# Design review: a helical minibinder for a cyclic nucleotide-binding domain

A lysine on one of the target's strands stood out at this site, ringed by side chains from the starting binder's first helix. The target was a cyclic nucleotide-binding domain protein from Bacteriovoracales, and the binder was a 66-residue miniprotein whose second helix lay along a largely hydrophobic surface. All structures and outcomes here were predicted by a model, not measured in experiments.

Target sequence: MNDFLNNEGPKPIKFKKGQVLYVEGEPSNYVYLIKSGIVKLIKEDAGRLVAIARLKDKEFIGLESFFSDSSRKESAVAVEETNAFMIKRNDLKGAMKTCPEWMNDLISLMSGRLENTMDILRAHRISDDLEQGFGFGQDEEVKIKKSLEEYKKKKGL

Starting binder: DDSDDDGERILRRAREFKRRFVDLLEDFLDDGGSEDSIHPFILAIISSLVYRDLRAVFYVFKEFNN

Predicted structure:
Amino acid sequence: MNDFLNNEGPKPIKFKKGQVLYVEGEPSNYVYLIKSGIVKLIKEDAGRLVAIARLKDKEFIGLESFFSDSSRKESAVAVEETNAFMIKRNDLKGAMKTCPEWMNDLISLMSGRLENTMDILRAHRISDDLEQGFGFGQDEEVKIKKSLEEYKKKKGL
Amino acid sequence: DDSDDDGERILRRAREFKRRFVDLLEDFLDDGGSEDSIHPFILAIISSLVYRDLRAVFYVFKEFNN
């Protein structure tokens, strides 16, 4: 039975500017669908933060590792006030069980391809955000690093 | 060199296609998700994966070519 329809009806979750959604290495138990705001996917490389992707309204956060049962390969941080629906892994997998097998095969194929291409982006420090460039201002980077460390401490990571 | 214009056009079409299905999913979620419907959910996931794959490939291509 699909519990996200019956028990908790998905309410948008608000993230303040600078708030961490998840960090690299965390189990991939949720995806988010952005209703409003902007989230950046961030990888730490040689002590610096690199923005790998910029996601906005009508985009999912966390699809890359979700279908492969892998841990998060990058951190996600709200760079402005963001409202997003949180979709639990079990609810999504439950919904997929009612689909024809070819649909599940297509999703697995596409998610595997996305994960491979994102590996290339991460390895070569390529950002998929033409509008913002590759890096952060130094003050912004310091604040984001602090938020990531506070999140990790709170979560016991 | 003109391959960047074609890539941008394809990416724009994929984004627009994805937007239609995500709009349907958002309407479903805004209603509290009280009905068990898989079509808007699955279509939004598939179209979003397609869009994200194309977007990532586009930026890899742009970085290593013109």

Each round mutated the incumbent, the best binder so far, and was judged against it. Mutated residues always belonged to the binder, and their contact partners to the target.

## 1. Ala44 to Lys, Arg55 to Ser

Ala44 rested on target Phe60, while Arg55 formed salt bridges with Glu59 and Asp128 and a hydrogen bond to the Arg54 backbone. With both mutations, the binder was predicted to hold the target far more loosely. No reliable binding mode emerged. Placing a charge against an aromatic ring and removing the salt bridges were both plausible causes.

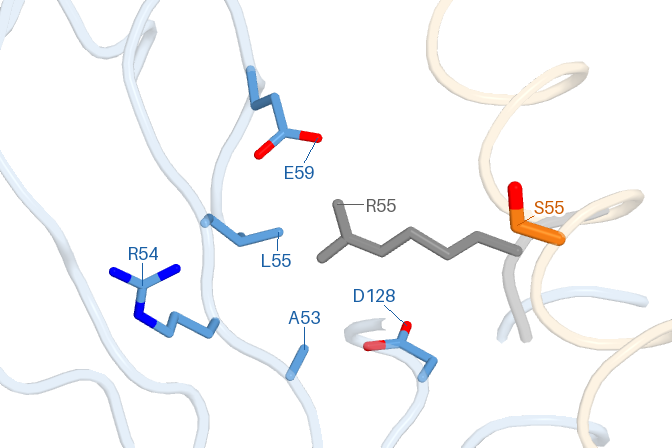
Arg55 to Ser near target Arg54, Glu59 and Asp128, with the old side chain gray, the new one orange and target residues blue. Dashes in these pictures mark polar contacts in a single prediction; only those that persist from model to model count as bonds in the text.

## 2. Asp36 to Pro, Ile38 to Val, Ile45 to Ser, Phe58 to Leu

Ile38 touched target Ala95, and Ile45 lay against Phe60, Phe67 and Ile107; Asp36 and Phe58 only grazed Asn2 and Leu130, respectively. The predicted effect on binding was unfavorable. Ser45 met Leu63 and Phe67, while the other new residues made no lasting contact. A hydroxyl in hydrophobic surroundings may have been costly, though it was not tested alone.

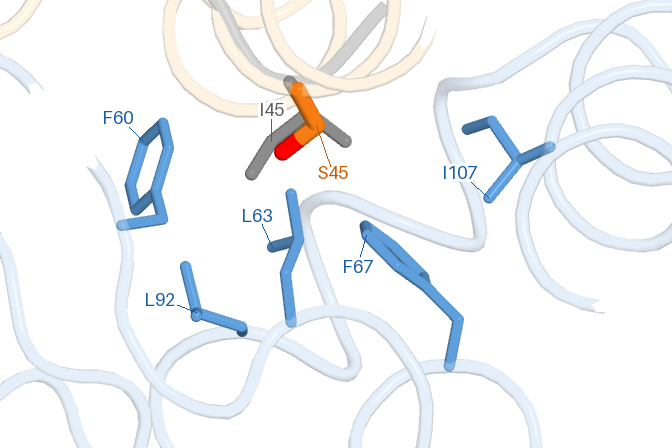
Ile45 to Ser among target Phe60, Leu63, Phe67 and Ile107.

## 3. Leu29 to Trp, Val60 to Ile

Leu29 contacted target Pro10 and Phe85, and Val60 contacted Ile120 and Leu121. The mutant was predicted to bind more readily and became the incumbent. Trp29 kept the old partners and added Leu33 and Ile87, while Ile60 touched the same residues as valine. The broad indole probably covered its hydrophobic patch better, although the paired mutations left the credit uncertain.

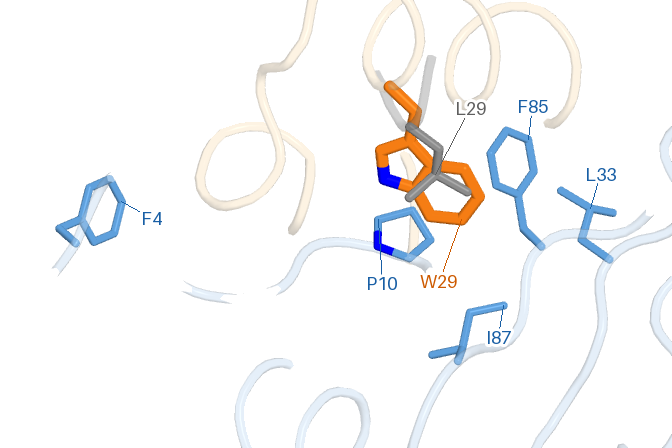
Leu29 to Trp beside target Pro10, Leu33, Phe85 and Ile87.

## 4. Phe41 to Tyr, Leu49 to Lys

Phe41 nestled against target Phe60, Ile87 and Leu92, and Leu49 against Leu63, Ile107, Met110 and Ser111. As a result of these mutations, predicted affinity fell sharply. The model could not place the binder with confidence. Both put polar groups into the hydrophobic center, where shedding water would likely be expensive.

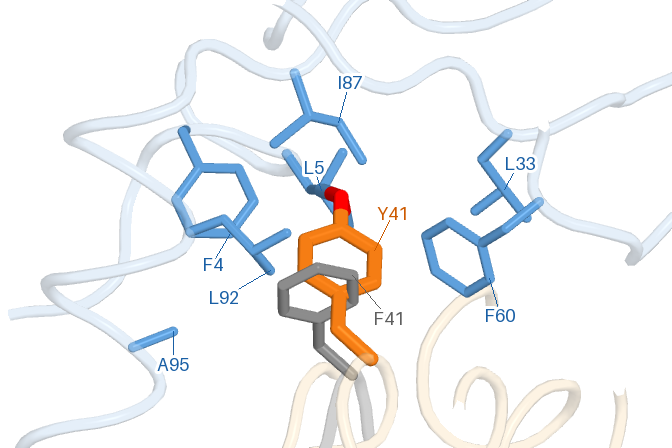
Phe41 to Tyr near target Phe60, Ile87 and Leu92.

## 5. Glu8 to Lys, Ile45 to Ala, Tyr59 to Arg, Glu63 to His

Glu8 had no stable partner. Ile45 touched target Phe60 and Phe67, Tyr59 touched Asp128 and Leu130, and Glu63 touched Ile126. Against the incumbent, the computed outcome was positive for binding, and the whole set was carried forward.

Arg59 kept the tyrosine's partners, reached Leu121 and hydrogen-bonded to the Ser127 backbone. Ala45 met Leu63 and Phe67, His63 stayed on Ile126, and Lys8 remained free. Gaining arginine and losing glutamate may have suited this acidic target loop, but no mutation was isolated.

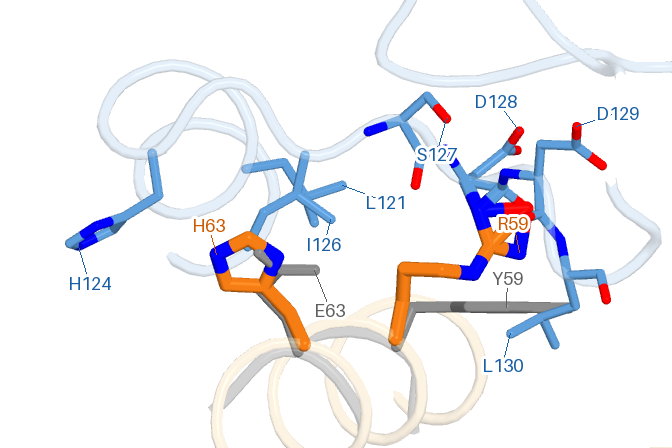
Tyr59 to Arg and Glu63 to His along target Ile126, Ser127, Asp128 and Leu130.

## 6. Ala44 to His, Asp53 to Tyr

Ala44 sat on target Phe60, and Asp53 made a salt bridge with Arg113 and a hydrogen bond to Thr117. The predicted consequence was greatly weakened binding. His44 still touched Phe60, and Tyr53 lay against Met110, Arg113 and Thr117 without the polar bonds. Binder Lys18 and Asp23 also lost their bonds to target Lys58. Together with round 1, this hinted at little room around position 44, though Tyr53 could have contributed.

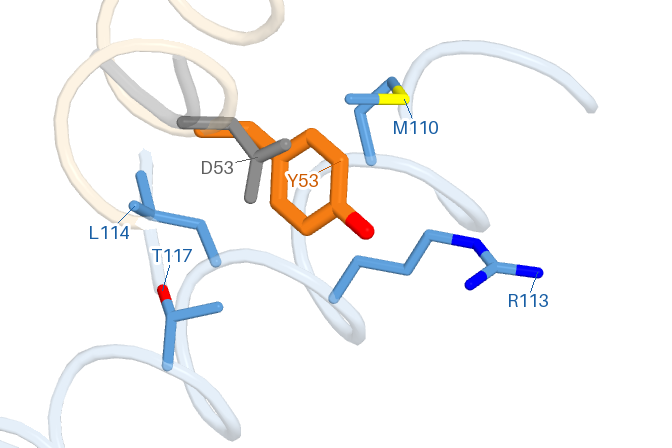
Asp53 to Tyr beside target Met110, Arg113 and Thr117.

## 7. Asp53 to Ile

Asp53, still bonded to target Arg113 and Thr117, was now mutated alone. This binder was predicted to grip the target more tightly and became the incumbent. Ile53 packed against Met110, Arg113 and Leu114. Extending the hydrophobic face with a compact aliphatic side chain apparently outweighed the lost salt bridge and hydrogen bond.

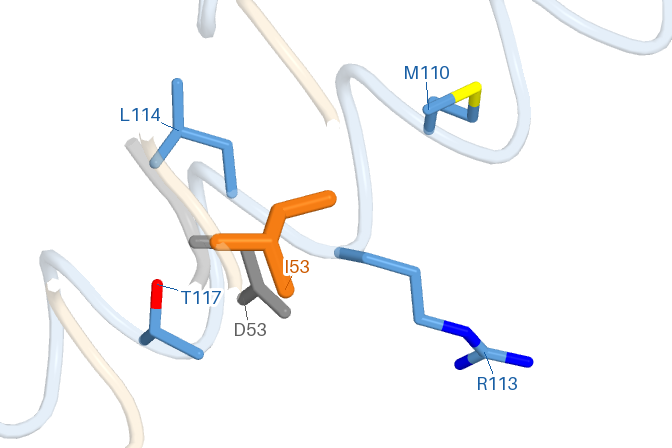
Asp53 to Ile among target Met110, Arg113, Leu114 and Thr117.

## 8. Leu11 to Ala, Gly32 to Ala, Ser37 to Thr, Arg55 to Tyr

Arg55 paired with target Asp128 and leaned on Leu130. Leu11 brushed Leu130, Ser37 brushed Phe4, and Gly32 had no regular partner. The prediction for binding was strongly unfavorable. Tyr55 hydrogen-bonded to Asp128 and kept Leu130, but the other new residues made no stable contact. The binder shifted, and its Lys18 and Arg19 lost their hold on target Lys58. Losing the charge at 55 was a suspect, as in round 1, but so was altered binder folding.

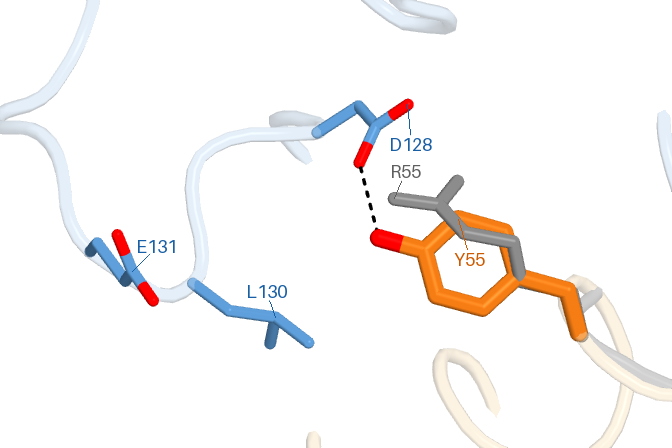
Arg55 to Tyr near target Asp128, Leu130 and Glu131.

## 9. Phe58 to Leu

Binder Phe58 rested on target Leu130. The mutant was predicted to bind about as before, and the incumbent stayed. Leu58 made no lasting contact, suggesting that this ring mattered little and that the loss in round 2 arose from the other mutations.

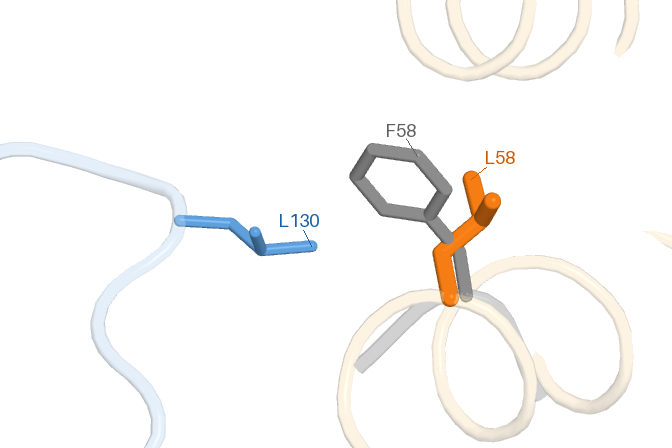
Phe58 to Leu beside target Leu130.

## 10. Trp29 to Leu

Trp29 spanned target Phe4, Pro10, Leu33, Phe85 and Ile87. As a result of the reversion, predicted affinity decreased. Leucine reached only Pro10 and Phe85. This isolated tryptophan's benefit, which most likely came from its wider coverage of the patch.

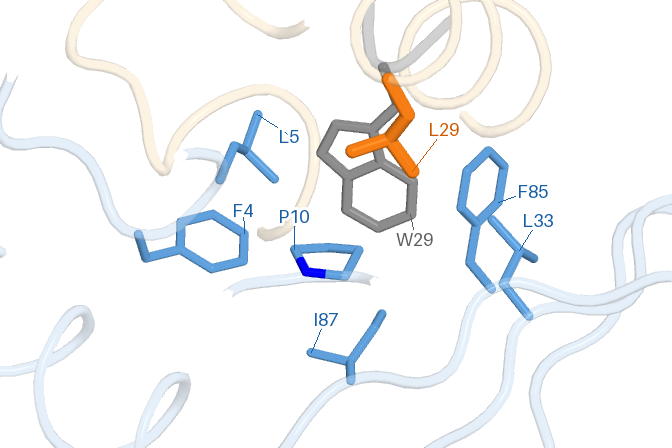
Trp29 to Leu among target Phe4, Pro10, Leu33, Phe85 and Ile87.

## 11. Ile53 to Phe, Phe64 to Gly

Ile53 contacted target Met110, Arg113 and Leu114, and Phe64 contacted His124. The computed outcome was negative for binding. Phe53 missed Leu114, as tyrosine had, and Gly64 lost His124. Either a poorly fitting ring or a glycine loosening the helix end could have explained the decline.

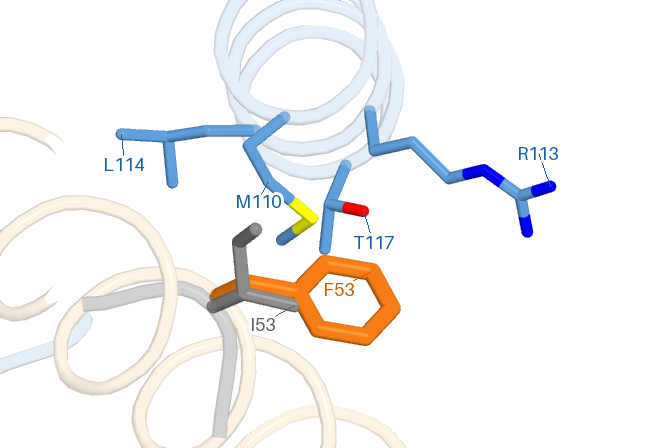
Ile53 to Phe near target Met110, Arg113 and Leu114.

## 12. Ile38 to Tyr

Ile38 sat among target Phe4, Ala95, Met96 and Cys99. The mutation's predicted consequence was weakened binding. Tyr38 merely skimmed Ala95. The recess seemed to suit isoleucine's shape, since the smaller valine had also lost contact in round 2.

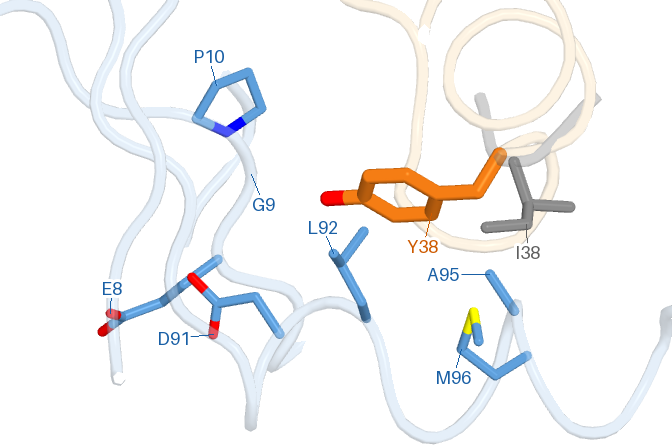
Ile38 to Tyr near target Leu92, Ala95 and Met96.

## 13. Glu26 to Ile, Ile42 to Tyr

Glu26 formed a salt bridge with target Lys58, and Ile42 touched Met96 and Ile107. This binder was predicted to bind much like the incumbent and was not kept. Ile26 packed against Leu33 and Lys35 instead, while Tyr42 retained the old partners and hydrogen-bonded to the Met103 backbone. Both positions may have been tolerant, or a gain may have offset a loss.

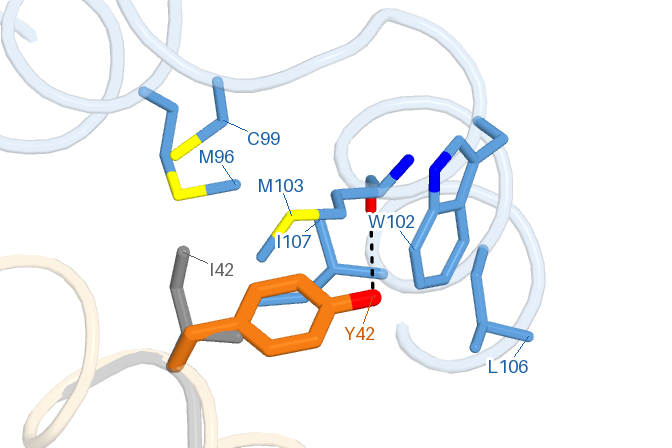
Ile42 to Tyr among target Met96, Met103 and Ile107.

## 14. Leu11 to Val, Asp36 to Asn

Leu11 grazed target Leu130, and Asp36 grazed Asn2 and Asp3. The predicted effect on binding was neutral, leaving the incumbent in place. Val11 had no stable partner, and Asn36 only brushed Asp3, Phe4 and Leu5. Such conservative mutations at the rim probably had little to disturb.

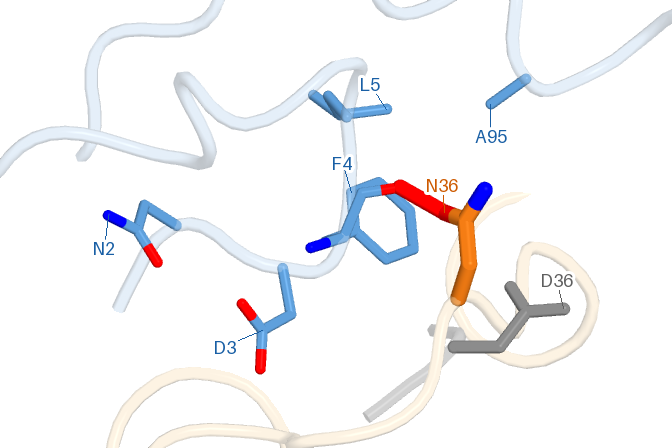
Asp36 to Asn near target Asn2, Asp3, Phe4 and Leu5.

## 15. Val22 to Ala

Val22 lay against target Leu33 and Lys58. The mutant was predicted to bind far less readily. Ala22 kept Lys58 but no longer reached Leu33. The large penalty for so small a trim suggested that valine filled a snug space anchoring the first helix.

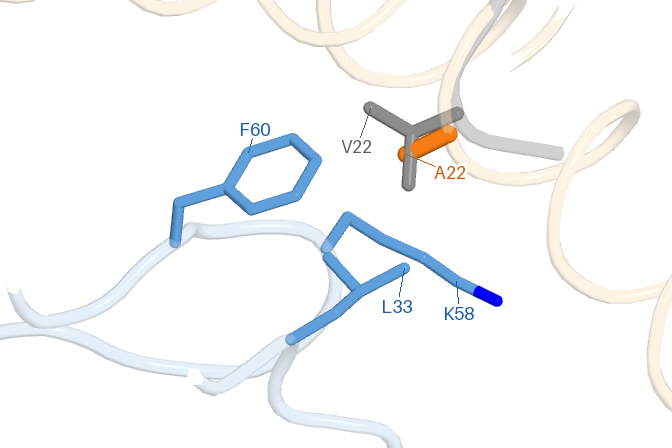
Val22 to Ala beside target Leu33, Lys58 and Phe60.

## 16. Leu25 to Phe, Ile38 to Met, Leu49 to Met, Ile53 to Arg

Leu25 skimmed target Leu33 and Phe60, and Ile38 occupied its recess by Met96. Leu49 and Ile53 shared Met110 and Leu114. As a result of these mutations, predicted affinity dropped steeply.

Phe25 and Met49 gained contacts, but Met38 kept only Ala95, and Arg53 left Met110 while hydrogen-bonding to Thr117. Binder Ile46 and Val50 also lost Met110. Disrupted packing, or repulsion between Arg53 and target Arg113, may have outweighed the gains.

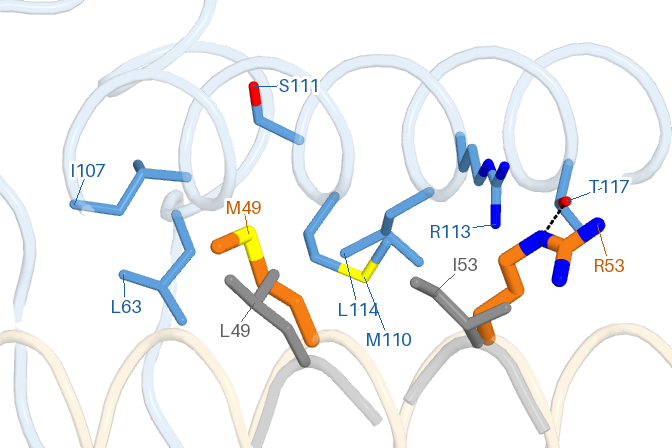
Leu49 to Met and Ile53 to Arg near target Leu63, Met110, Arg113 and Leu114.

## 17. Gly33 to Gln, Asp36 to Thr, Leu49 to Ile, Arg52 to Leu

Leu49 touched target Leu63, Met110 and Leu114, and Arg52 touched Leu55 and Leu114. Gly33 had no stable partner, and Asp36 brushed Asn2 and Asp3. The computed outcome was negative for binding. Ile49 kept its partners and added Ser111, Leu52 lost Leu55, and neither loop residue engaged the target. Leucine's shorter reach at 52 or a strained binder loop might have been responsible; the contacts did not settle it.

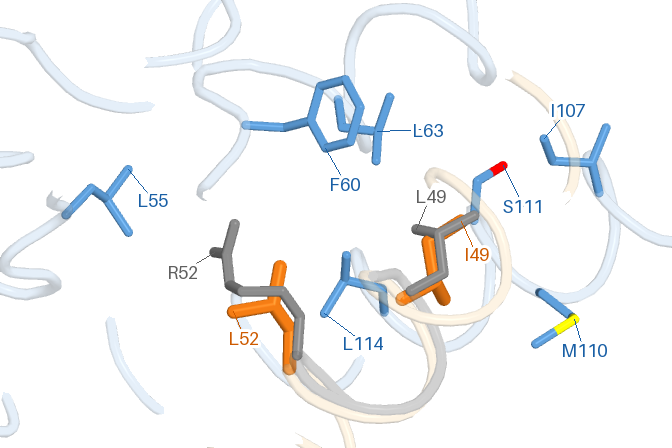
Leu49 to Ile and Arg52 to Leu among target Leu55, Leu63, Met110 and Leu114.

## 18. Lys18 to Leu, Ser37 to Glu

Lys18 hydrogen-bonded to the backbone of target Lys58, and Ser37 grazed Phe4. The predicted consequence was severely weakened binding. Leu18 only brushed Lys58 and Glu59, and Glu37 made no lasting contact. Leucine could not replace the hydrogen bond, a plausible cause, although glutamate near the target's acidic N-terminus may also have hurt.

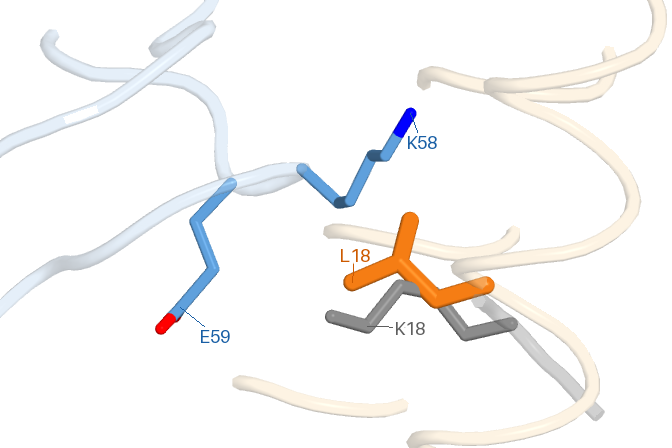
Lys18 to Leu beside target Lys58 and Glu59.

## 19. Asp30 to Glu

Asp30 formed a salt bridge with target Lys35. The mutant was predicted to bind about as well as the incumbent and was not adopted. Glu30 kept the bridge, presumably because the flexible lysine accommodated either length.

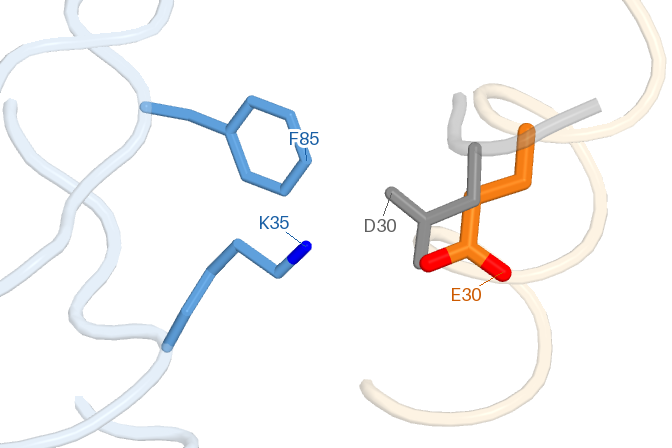
Asp30 to Glu near target Lys35 and Phe85.

## The best design

The best binder came from round 7 and carried Glu8 to Lys, Leu29 to Trp, Ile45 to Ala, Asp53 to Ile, Tyr59 to Arg, Val60 to Ile and Glu63 to His. Its predicted binding was far better than the starting design's, with a confidently modelled interface.

Final binder: DDSDDDGKRILRRAREFKRRFVDLLEDFWDDGGSEDSIHPFILAAISSLVYRILRAVFRIFKHFNN

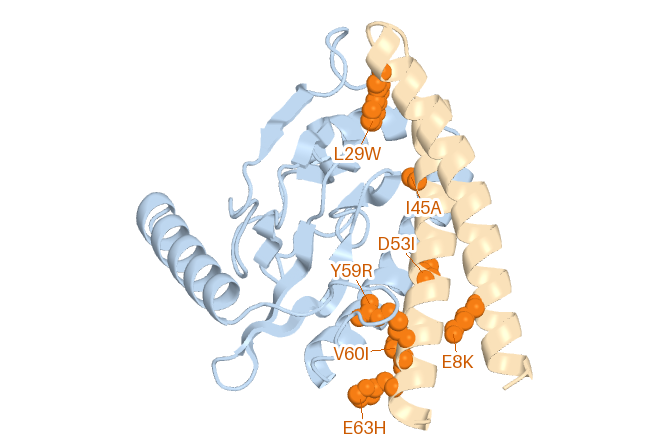
The final complex, with the target pale blue, the binder pale orange and side chains differing from the start as orange spheres.

## What the predictions favored

Single mutations gave the clearest guidance. The predictions favored valine at binder position 22 against target Leu33, tryptophan at 29 over Pro10, Phe85 and Ile87, and isoleucine at both 38, near Met96, and 53, against Met110 and Leu114.

Combined mutations gave weaker support for hydrophobic Phe41 and Leu49, a small residue at 44, Lys18 at the target's Lys58 backbone, and Arg55 and Arg59 beside target Asp128. Binder positions 30 and 58 accepted conservative swaps, as did 11 and 36 together.

The predictions argued against trimming Val22 or Trp29 and against tyrosine at 38. More tentatively, they disfavored bulk at 44, polar groups at 41 and 49, rings or arginine at 53, and removing the positive charge at 18 or 55.